# Substitutions in a minibinder against ribosomal RNA small subunit methyltransferase G

The target is ribosomal RNA small subunit methyltransferase G from *Nitratidesulfovibrio vulgaris*. The site is a mostly helical surface, bordered by a loop and a strand, where nonpolar side chains lie among charged ones. The binder has 73 residues and three helices. All structures and binding outcomes here are computed, not measured.

Target sequence: MAGRVEVSRKELTKFCREAGFEPSPGMLEAIAGYLELLLHWNRSMNLVGTRTWQDTFHTLVVDSLHLAAFLDTLPLPPEPEVWDLGAGAGLPGIPLRAAWQRGNYTMVEAREKRAMFLRMALARHPLPGTNVFQGRAEAFMPSRPPADLVVSRAFMPWRELLDFVSGHLAPGGQVVFLSLDPVPASLPEGWAVEAESLYGTRCGGRYFWSLRPIIVPN

Starting binder sequence: MTEEELAELVEEVEEEYEEQVEATGDGTSLRILAADPGGEEPDVSHLSRAEKRRGLRAFFRRFYRLLAEDQRQ

Predicted structure:
Amino acid sequence: MAGRVEVSRKELTKFCREAGFEPSPGMLEAIAGYLELLLHWNRSMNLVGTRTWQDTFHTLVVDSLHLAAFLDTLPLPPEPEVWDLGAGAGLPGIPLRAAWQRGNYTMVEAREKRAMFLRMALARHPLPGTNVFQGRAEAFMPSRPPADLVVSRAFMPWRELLDFVSGHLAPGGQVVFLSLDPVPASLPEGWAVEAESLYGTRCGGRYFWSLRPIIVPN
Amino acid sequence: MTEEELAELVEEVEEEYEEQVEATGDGTSLRILAADPGGEEPDVSHLSRAEKRRGLRAFFRRFYRLLAEDQRQ
Repeated sequence: MAGRVEVSRKELTKFCREAGFEPSPGMLEAIAGYLELLLHWNRSMNLVGTRTWQDTFHTLVVDSLHLAAFLDTLPLPPEPEVWDLGAGAGLPGIPLRAAWQRGNYTMVEAREKRAMFLRMALARHPLPGTNVFQGRAEAFMPSRPPADLVVSRAFMPWRELLDFVSGHLAPGGQVVFLSLDPVPASLPEGWAVEAESLYGTRCGGRYFWSLRPIIVPN
Repeated sequence: MTEEELAELVEEVEEEYEEQVEATGDGTSLRILAADPGGEEPDVSHLSRAEKRRGLRAFFRRFYRLLAEDQRQ
């Protein structure tokens, strides 16, 4: 058994501040513990393409911090029902929940090993209102109240995702995507842009799009 | 992987998680690990220590078997 991965809290604090975020002690420990676990199991599971926790932070975790800020600009209920469809290794989900703890957040993941990793991560550092559903999104969505927010990173093509979730959104519900590209000029009928944000990382510029159903055709 | 190797791996992580669960004291970590794949979480507040250990072992035995299956590719 190789030695445990250790994440320097001092370096992690520096990286959060470089990205424009002041981490609380709780956020710092949650993200550090997650990165330690992620890099440990990445040796066996190919959860991420990065090899060090520093590269993982700058390439991937930093998106979750910017997402937390972006979500605070959206017209969401105080305690939204949030679905992270195709949660994967917990990116953006787990660092997002370390930084943004509103509502009920479910990481949906059909792949058993990935879902078990997510459960290990939350067992190591439980986060308020944050859960894992192991199974297909089609089985998950009917079992819940309608979503106020759907978050997706590479679960399916974004146009397909809009159709996939459209019957499951609460009034005023939104779908947020993480992308390298700005929101397309042409959207599917019945959808509008609520917000778009461009942010910078060490790895270049990236975007969030929030799309919302257009309320009430006759 | 052999059953002996599996048992060693499971014992190692079980000790780590038992220490973490004991340190937190509320059973939340165990409840999360024991959750049904369909998202249903068991109430573990009344389980004996032996029952809790059995749940943790079952989780990690399943997990390591899945890892071993992937590595045979």

Each mutant carries one binder substitution and is compared with the reference, the best design up to that point.

## Tyr17 to Lys

Tyr17, in binder helix 1, only grazes target Leu37, Met120 and Ala123. What is the expected effect of lysine here?

Prediction: Much weaker binding. The mutant cannot be placed reliably on the target. A charge is probably costly beside these nonpolar residues.

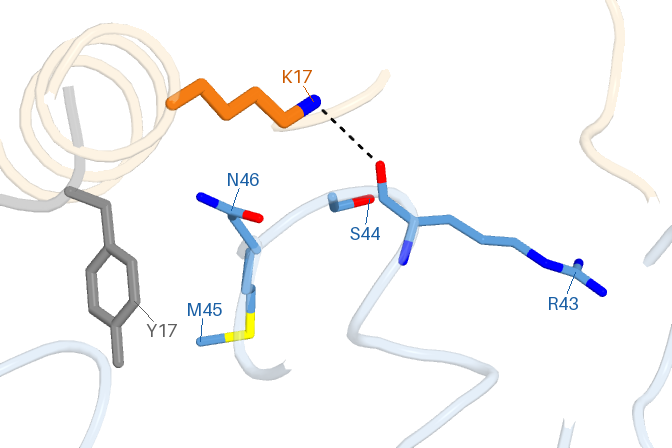
Tyr17 to Lys, with the old binder laid onto the new pose, the old side chain gray, the new one orange, and target Arg43, Ser44, Met45 and Asn46 blue. These views use one predicted model apiece and draw its polar contacts as dashes; only those that persist from model to model count as bonds in the text.

## Arg62 to Ile

Arg62, in binder helix 3, forms a salt bridge with target Glu112 and rests against target Met116. Is the isoleucine mutant predicted to hold on as well?

Prediction: Yes, about as well, and the reference stays. Ile62 keeps the Met116 contact, which suggests that the salt bridge is dispensable.

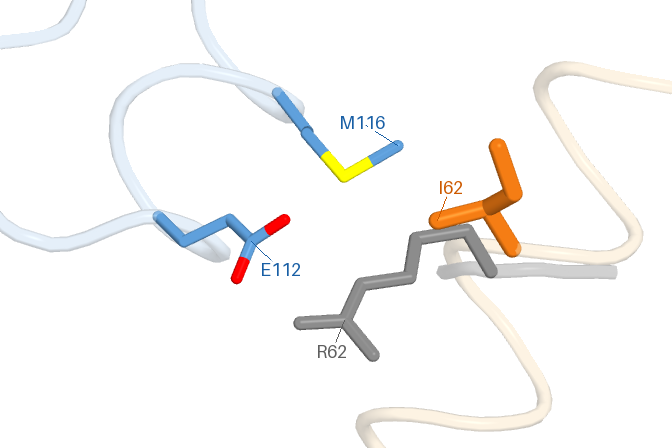
Arg62 to Ile, with target Glu112 and Met116.

## Ile32 to Glu

Ile32, in binder helix 2, nestles among target Arg119, Leu122, Ala123 and Pro126, and its backbone hydrogen-bonds to Arg119. What does glutamate do to predicted affinity?

Prediction: It reduces it sharply. No dependable bound arrangement emerges. Burying a carboxylate in this largely nonpolar patch likely costs more than the nearby arginine can repay.

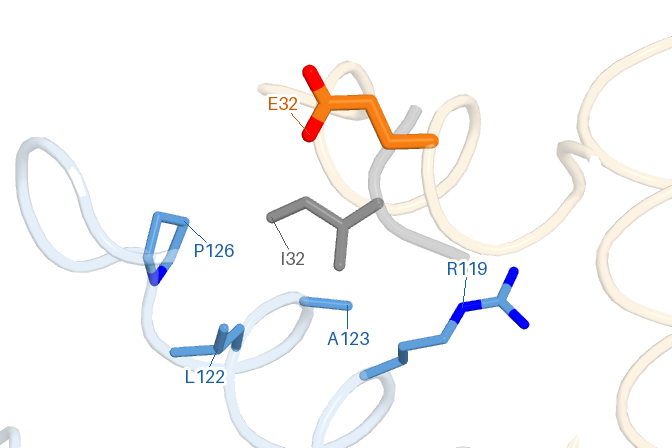
Ile32 to Glu, with target Arg119, Leu122, Ala123 and Pro126.

## Leu9 to Gln

Leu9, in binder helix 1, makes no lasting contact with the target. Does the glutamine mutant retain, exceed or fall short of the reference's modelled binding?

Prediction: It far exceeds it and becomes the reference. Gln9 lies against target His40, binder Val10 reaches target Trp41, and binder Val13 touches both. Some contacts with target Arg119 are lost. The polar side chain apparently helps helix 1 settle onto the target, bringing its neighbours into play.

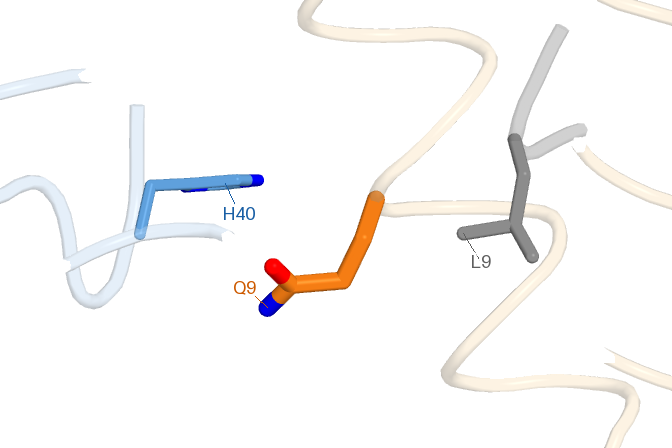
Leu9 to Gln, with target His40 and the old binder laid onto the new pose.

## Leu66 to Arg

Leu66, in binder helix 3, leans on target Glu112 and Lys113. What is the call on arginine: keep, cut or indifferent?

Prediction: Cut; computed binding is far worse. The binder's placement becomes uncertain, so new contacts cannot be assigned. Repulsion from Lys113 and the loss of nonpolar packing may outweigh any attraction to Glu112.

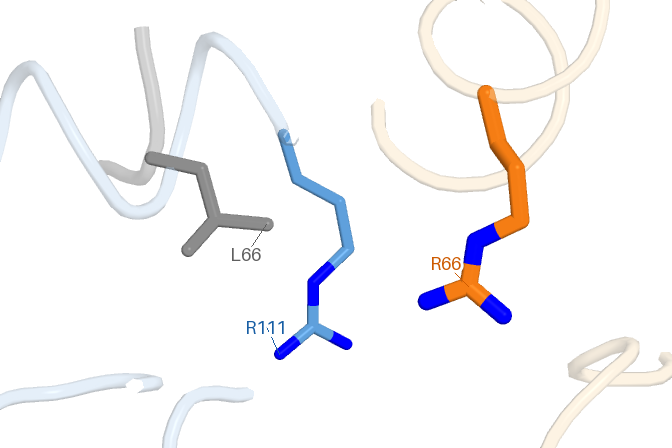
Leu66 to Arg, with target Arg111 and the old binder laid onto the new pose.

## Glu12 to Ala

Glu12, in binder helix 1, touches target Met1. Going by modelled binding, would you regret ordering the alanine mutant?

Prediction: Probably; it is expected to bind far less well. Ala12 has no stable partner, and the binder shifts. Its Gln9 and Val13 lose their packing against target His40, and its Glu16 loses a salt bridge to target Arg4. The longer, charged glutamate may help keep helix 1 in position.

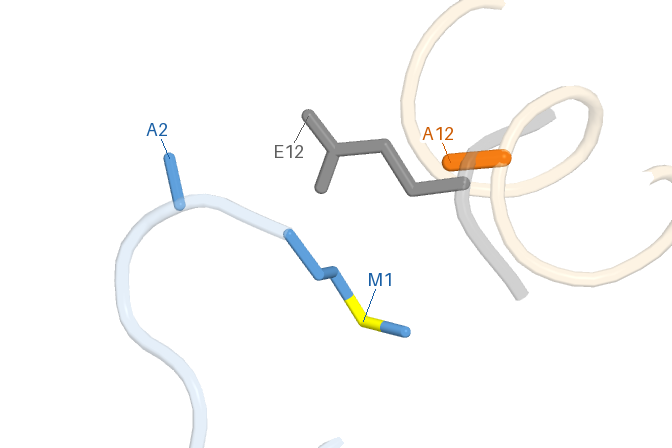
Glu12 to Ala, with target Met1 and Ala2.

## Ile32 to Tyr

Binder Ile32 still sits against target Arg119, Leu122, Ala123 and Pro126. How is tyrosine expected to affect binding?

Prediction: It diminishes binding, so Ile32 stays. Tyr32 adds hydrogen bonds to the backbone of target Leu127 and Thr130, but binder Gln9 and Val13 no longer pack against target His40. The larger ring may disturb how the whole binder sits.

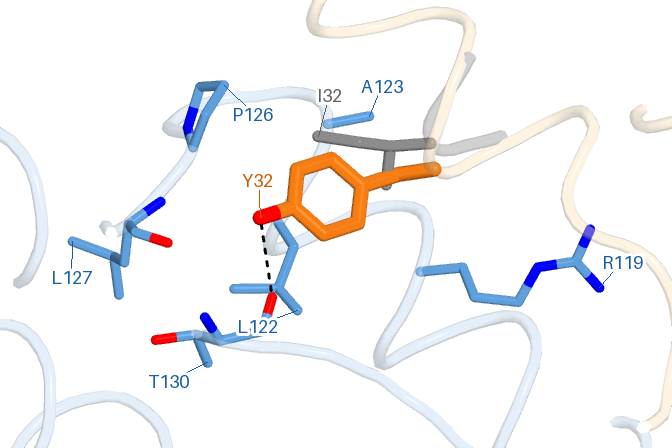
Ile32 to Tyr, with target Arg119, Leu122, Ala123, Pro126, Leu127 and Thr130.

## Tyr17 to Phe

Binder Tyr17 now contacts target Met120, Ala123 and Arg124, and hydrogen-bonds to the Met120 backbone. With phenylalanine, does the modelled binder hold on as well as before?

Prediction: Yes, and even better, making this the reference. Phe17 keeps the packing without the hydrogen bond, and binder Gln20 gains contact with target Arg124. The ring seems to be the useful part, while the hydroxyl may cost more to remove from water than its bond returns.

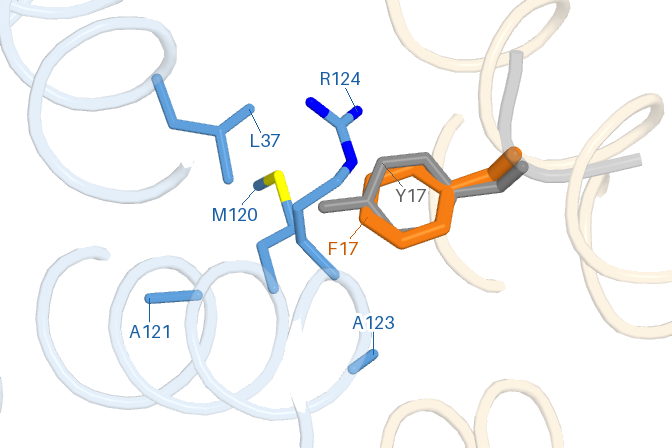
Tyr17 to Phe, with target Leu37, Met120, Ala123 and Arg124.

## Leu66 to Trp

Binder Leu66 lies along target Glu112 and Lys113. What does tryptophan do to computed affinity?

Prediction: It leaves it about the same, and Leu66 is kept. Trp66 touches both residues and hydrogen-bonds to Glu112, while contacts elsewhere come and go. The trouble with arginine is therefore more likely charge than size.

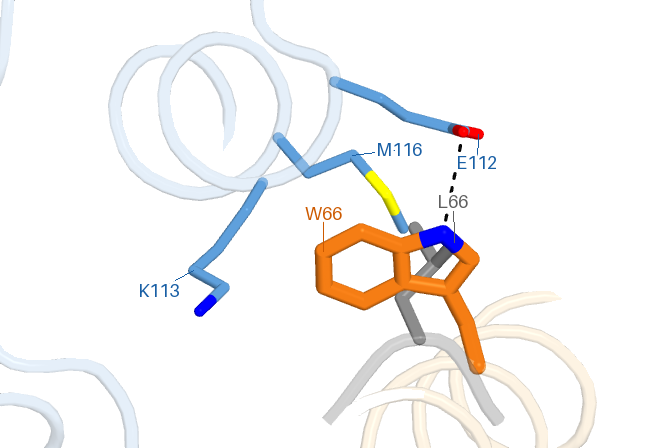
Leu66 to Trp, with target Glu112, Lys113 and Met116.

## Gly38 to Tyr

Gly38, in the binder loop after helix 2, just brushes target Val132 and Phe133. Does tyrosine match, beat or trail the reference in predicted binding?

Prediction: It roughly matches it and is not carried forward. Tyr38 rests on Phe133, but a contact at the rim of the site apparently adds little overall.

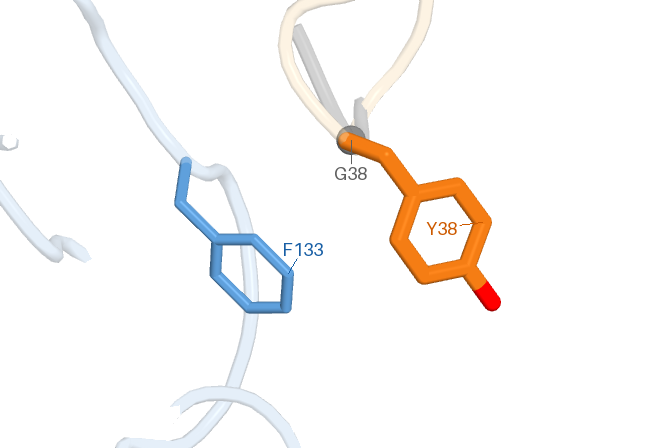
Gly38 to Tyr, with target Phe133.

## Val13 to Thr

Val13, in binder helix 1, presses against target His40 and Trp41. Is threonine one to keep, to cut or to be indifferent about?

Prediction: Indifferent; modelled binding is essentially flat, and Val13 stays. Thr13 gives up His40 but still touches Trp41 and adds a hydrogen bond to it. Its similar branched shape probably makes this an even trade.

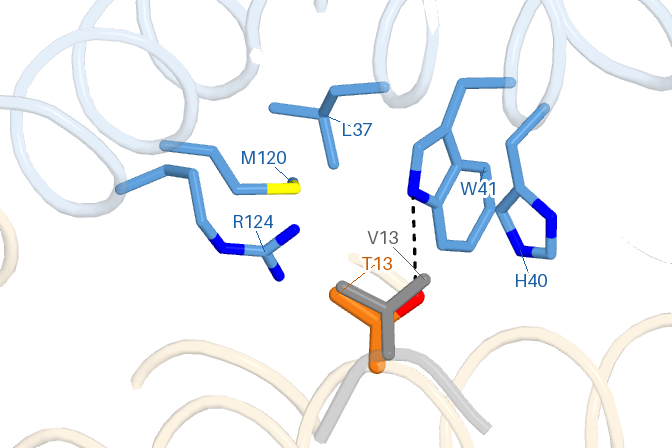
Val13 to Thr, with target Leu37, His40, Trp41, Met120 and Arg124.

## Ile32 to Tyr alongside Phe17

With Phe17 in the reference, binder Ile32 contacts target Arg119, Leu122, Ala123 and Pro126 as before. Would tyrosine be an order to regret in this setting?

Prediction: Probably; expected binding gets worse. Tyr32 again bonds to the backbone of target Leu127 and Thr130, while binder Gln9 loses its packing and hydrogen bonds with target His40. Once more, a local gain seems to come at the expense of helix 1.

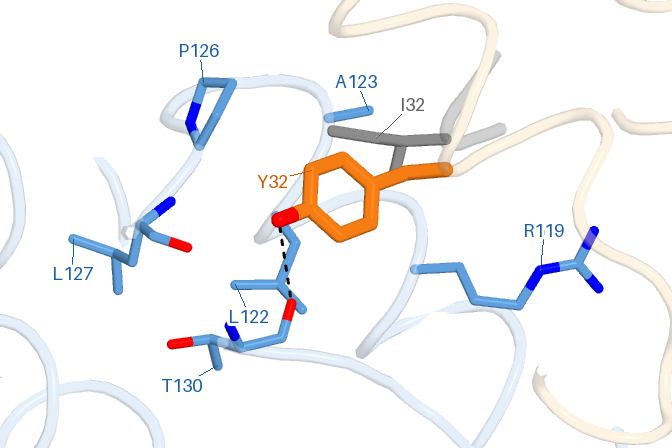
Ile32 to Tyr, with target Arg119, Leu122, Ala123, Pro126, Leu127 and Thr130.

## Gln9 to Leu

Binder Gln9 hydrogen-bonds with target His40 and Ser44 and lies against target His40 and Trp41. What effect is expected from returning to leucine?

Prediction: A large loss of binding, so Gln9 stays. Leu9 finds no steady partner, and binder Val10 and Val13 come away from target Trp41. Leucine's side chain cannot form hydrogen bonds, which supports the idea that glutamine's amide anchors this stretch of helix.

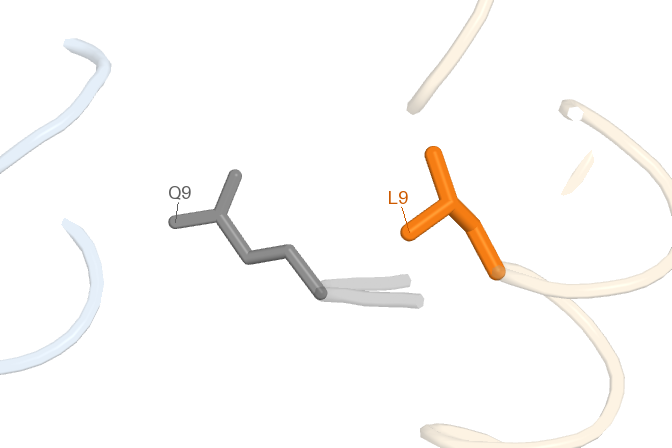
Gln9 to Leu, with the old binder laid onto the new pose and no target residue close enough to draw.

## Glu18 to Leu

Glu18, in binder helix 1, has no persistent target contact. Is the leucine mutant computed to hold on as well?

Prediction: Yes, and slightly better, so it becomes the reference. Leu18 makes no steady contact either. Binder Leu33 gains contact with target Arg119, while binder Phe17 loses target Met120 and binder Gln20 loses hydrogen bonds to the target backbone. These changes do not explain the small gain.

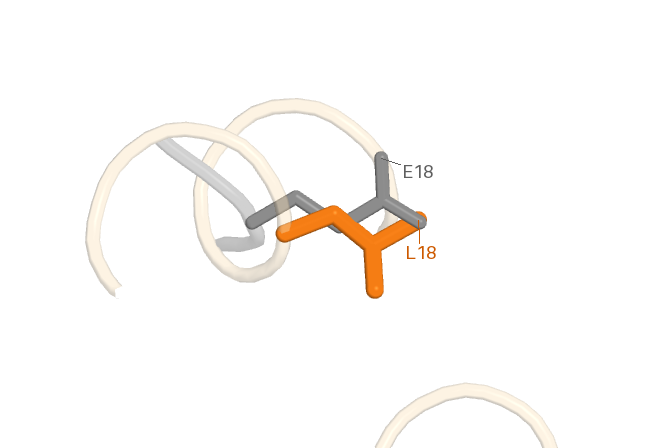
Glu18 to Leu, with no target residue close enough to draw.

## Ser29 to Ala

Ser29, in binder helix 2, now only skims target Ala123. What does alanine do to predicted affinity?

Prediction: It leaves it much as it is, and Ser29 remains. Ala29 makes the same faint contact, so the hydroxyl appears to matter little.

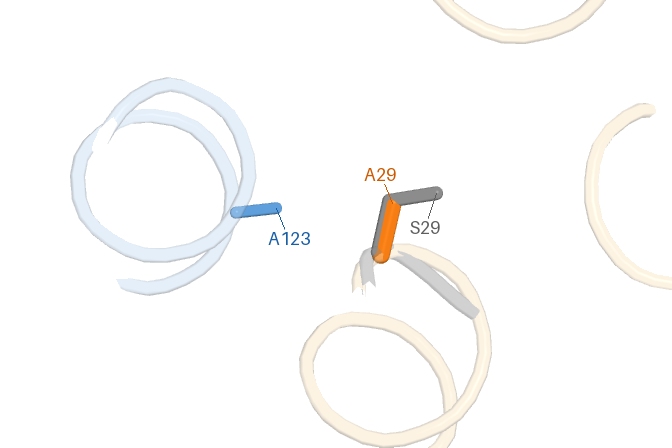
Ser29 to Ala, with target Ala123.

## Ser29 to Leu

Binder Ser29 is just within reach of target Ala123. Does leucine retain, exceed or fall short of the reference's computed binding?

Prediction: It falls short. Leu29 packs against Ala123, while binder Phe17 trades that residue for target Met120. Since serine and alanine fare alike, the likely problem is bulk that crowds Phe17.

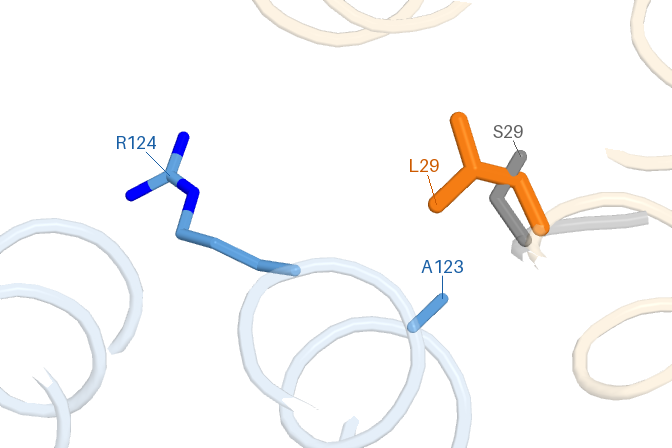
Ser29 to Leu, with target Ala123 and Arg124.

## The final design

The best design carries Leu9 to Gln, Tyr17 to Phe and Glu18 to Leu. It is predicted to bind far better than the start, and its interface is modelled with confidence.

Final binder sequence: MTEEELAEQVEEVEEEFLEQVEATGDGTSLRILAADPGGEEPDVSHLSRAEKRRGLRAFFRRFYRLLAEDQRQ

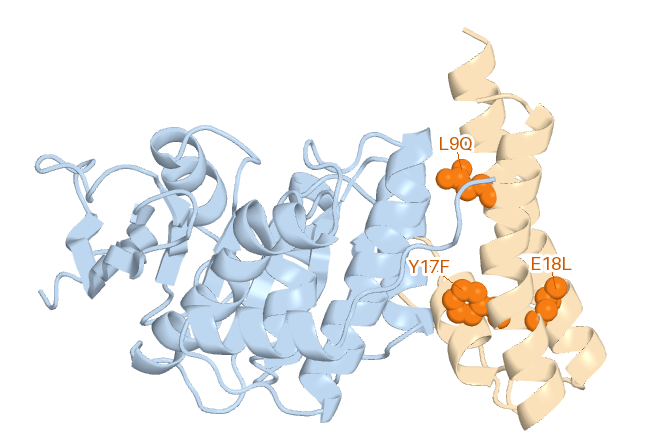
The whole final complex, with the target pale blue, the binder pale orange and the side chains that differ from the start as orange spheres.

## What this target wants from a binder

In binder helix 1, the predictions favor glutamine at position 9, hydrogen-bonding to target His40 and Ser44, and glutamate over alanine at 12. Position 13 accepts a small branched side chain, valine or threonine, against target Trp41. Position 17 does best with phenylalanine beside target Ala123 and Arg124, and leucine at 18 gives a slight, unexplained edge.

In binder helix 2, they favor a compact nonpolar side chain, isoleucine, at 32 against target Leu122, Ala123 and Pro126, and a small residue at 29. In helix 3, position 66 accepts leucine or tryptophan, and 62 accepts arginine or isoleucine. Binder Phe59, Phe60, Phe63 and Leu67 together cover target Trp41, Met45, Met116 and Met120, and binder Asp70 pairs with target Lys113, although no mutant tests these positions.

The predictions disfavor lysine at binder position 17, glutamate at 32 and arginine at 66, along with extra bulk at 29 or 32 and leucine at 9. They also caution against gaining a local contact at the price of loosening helix 1 from target His40 and Trp41.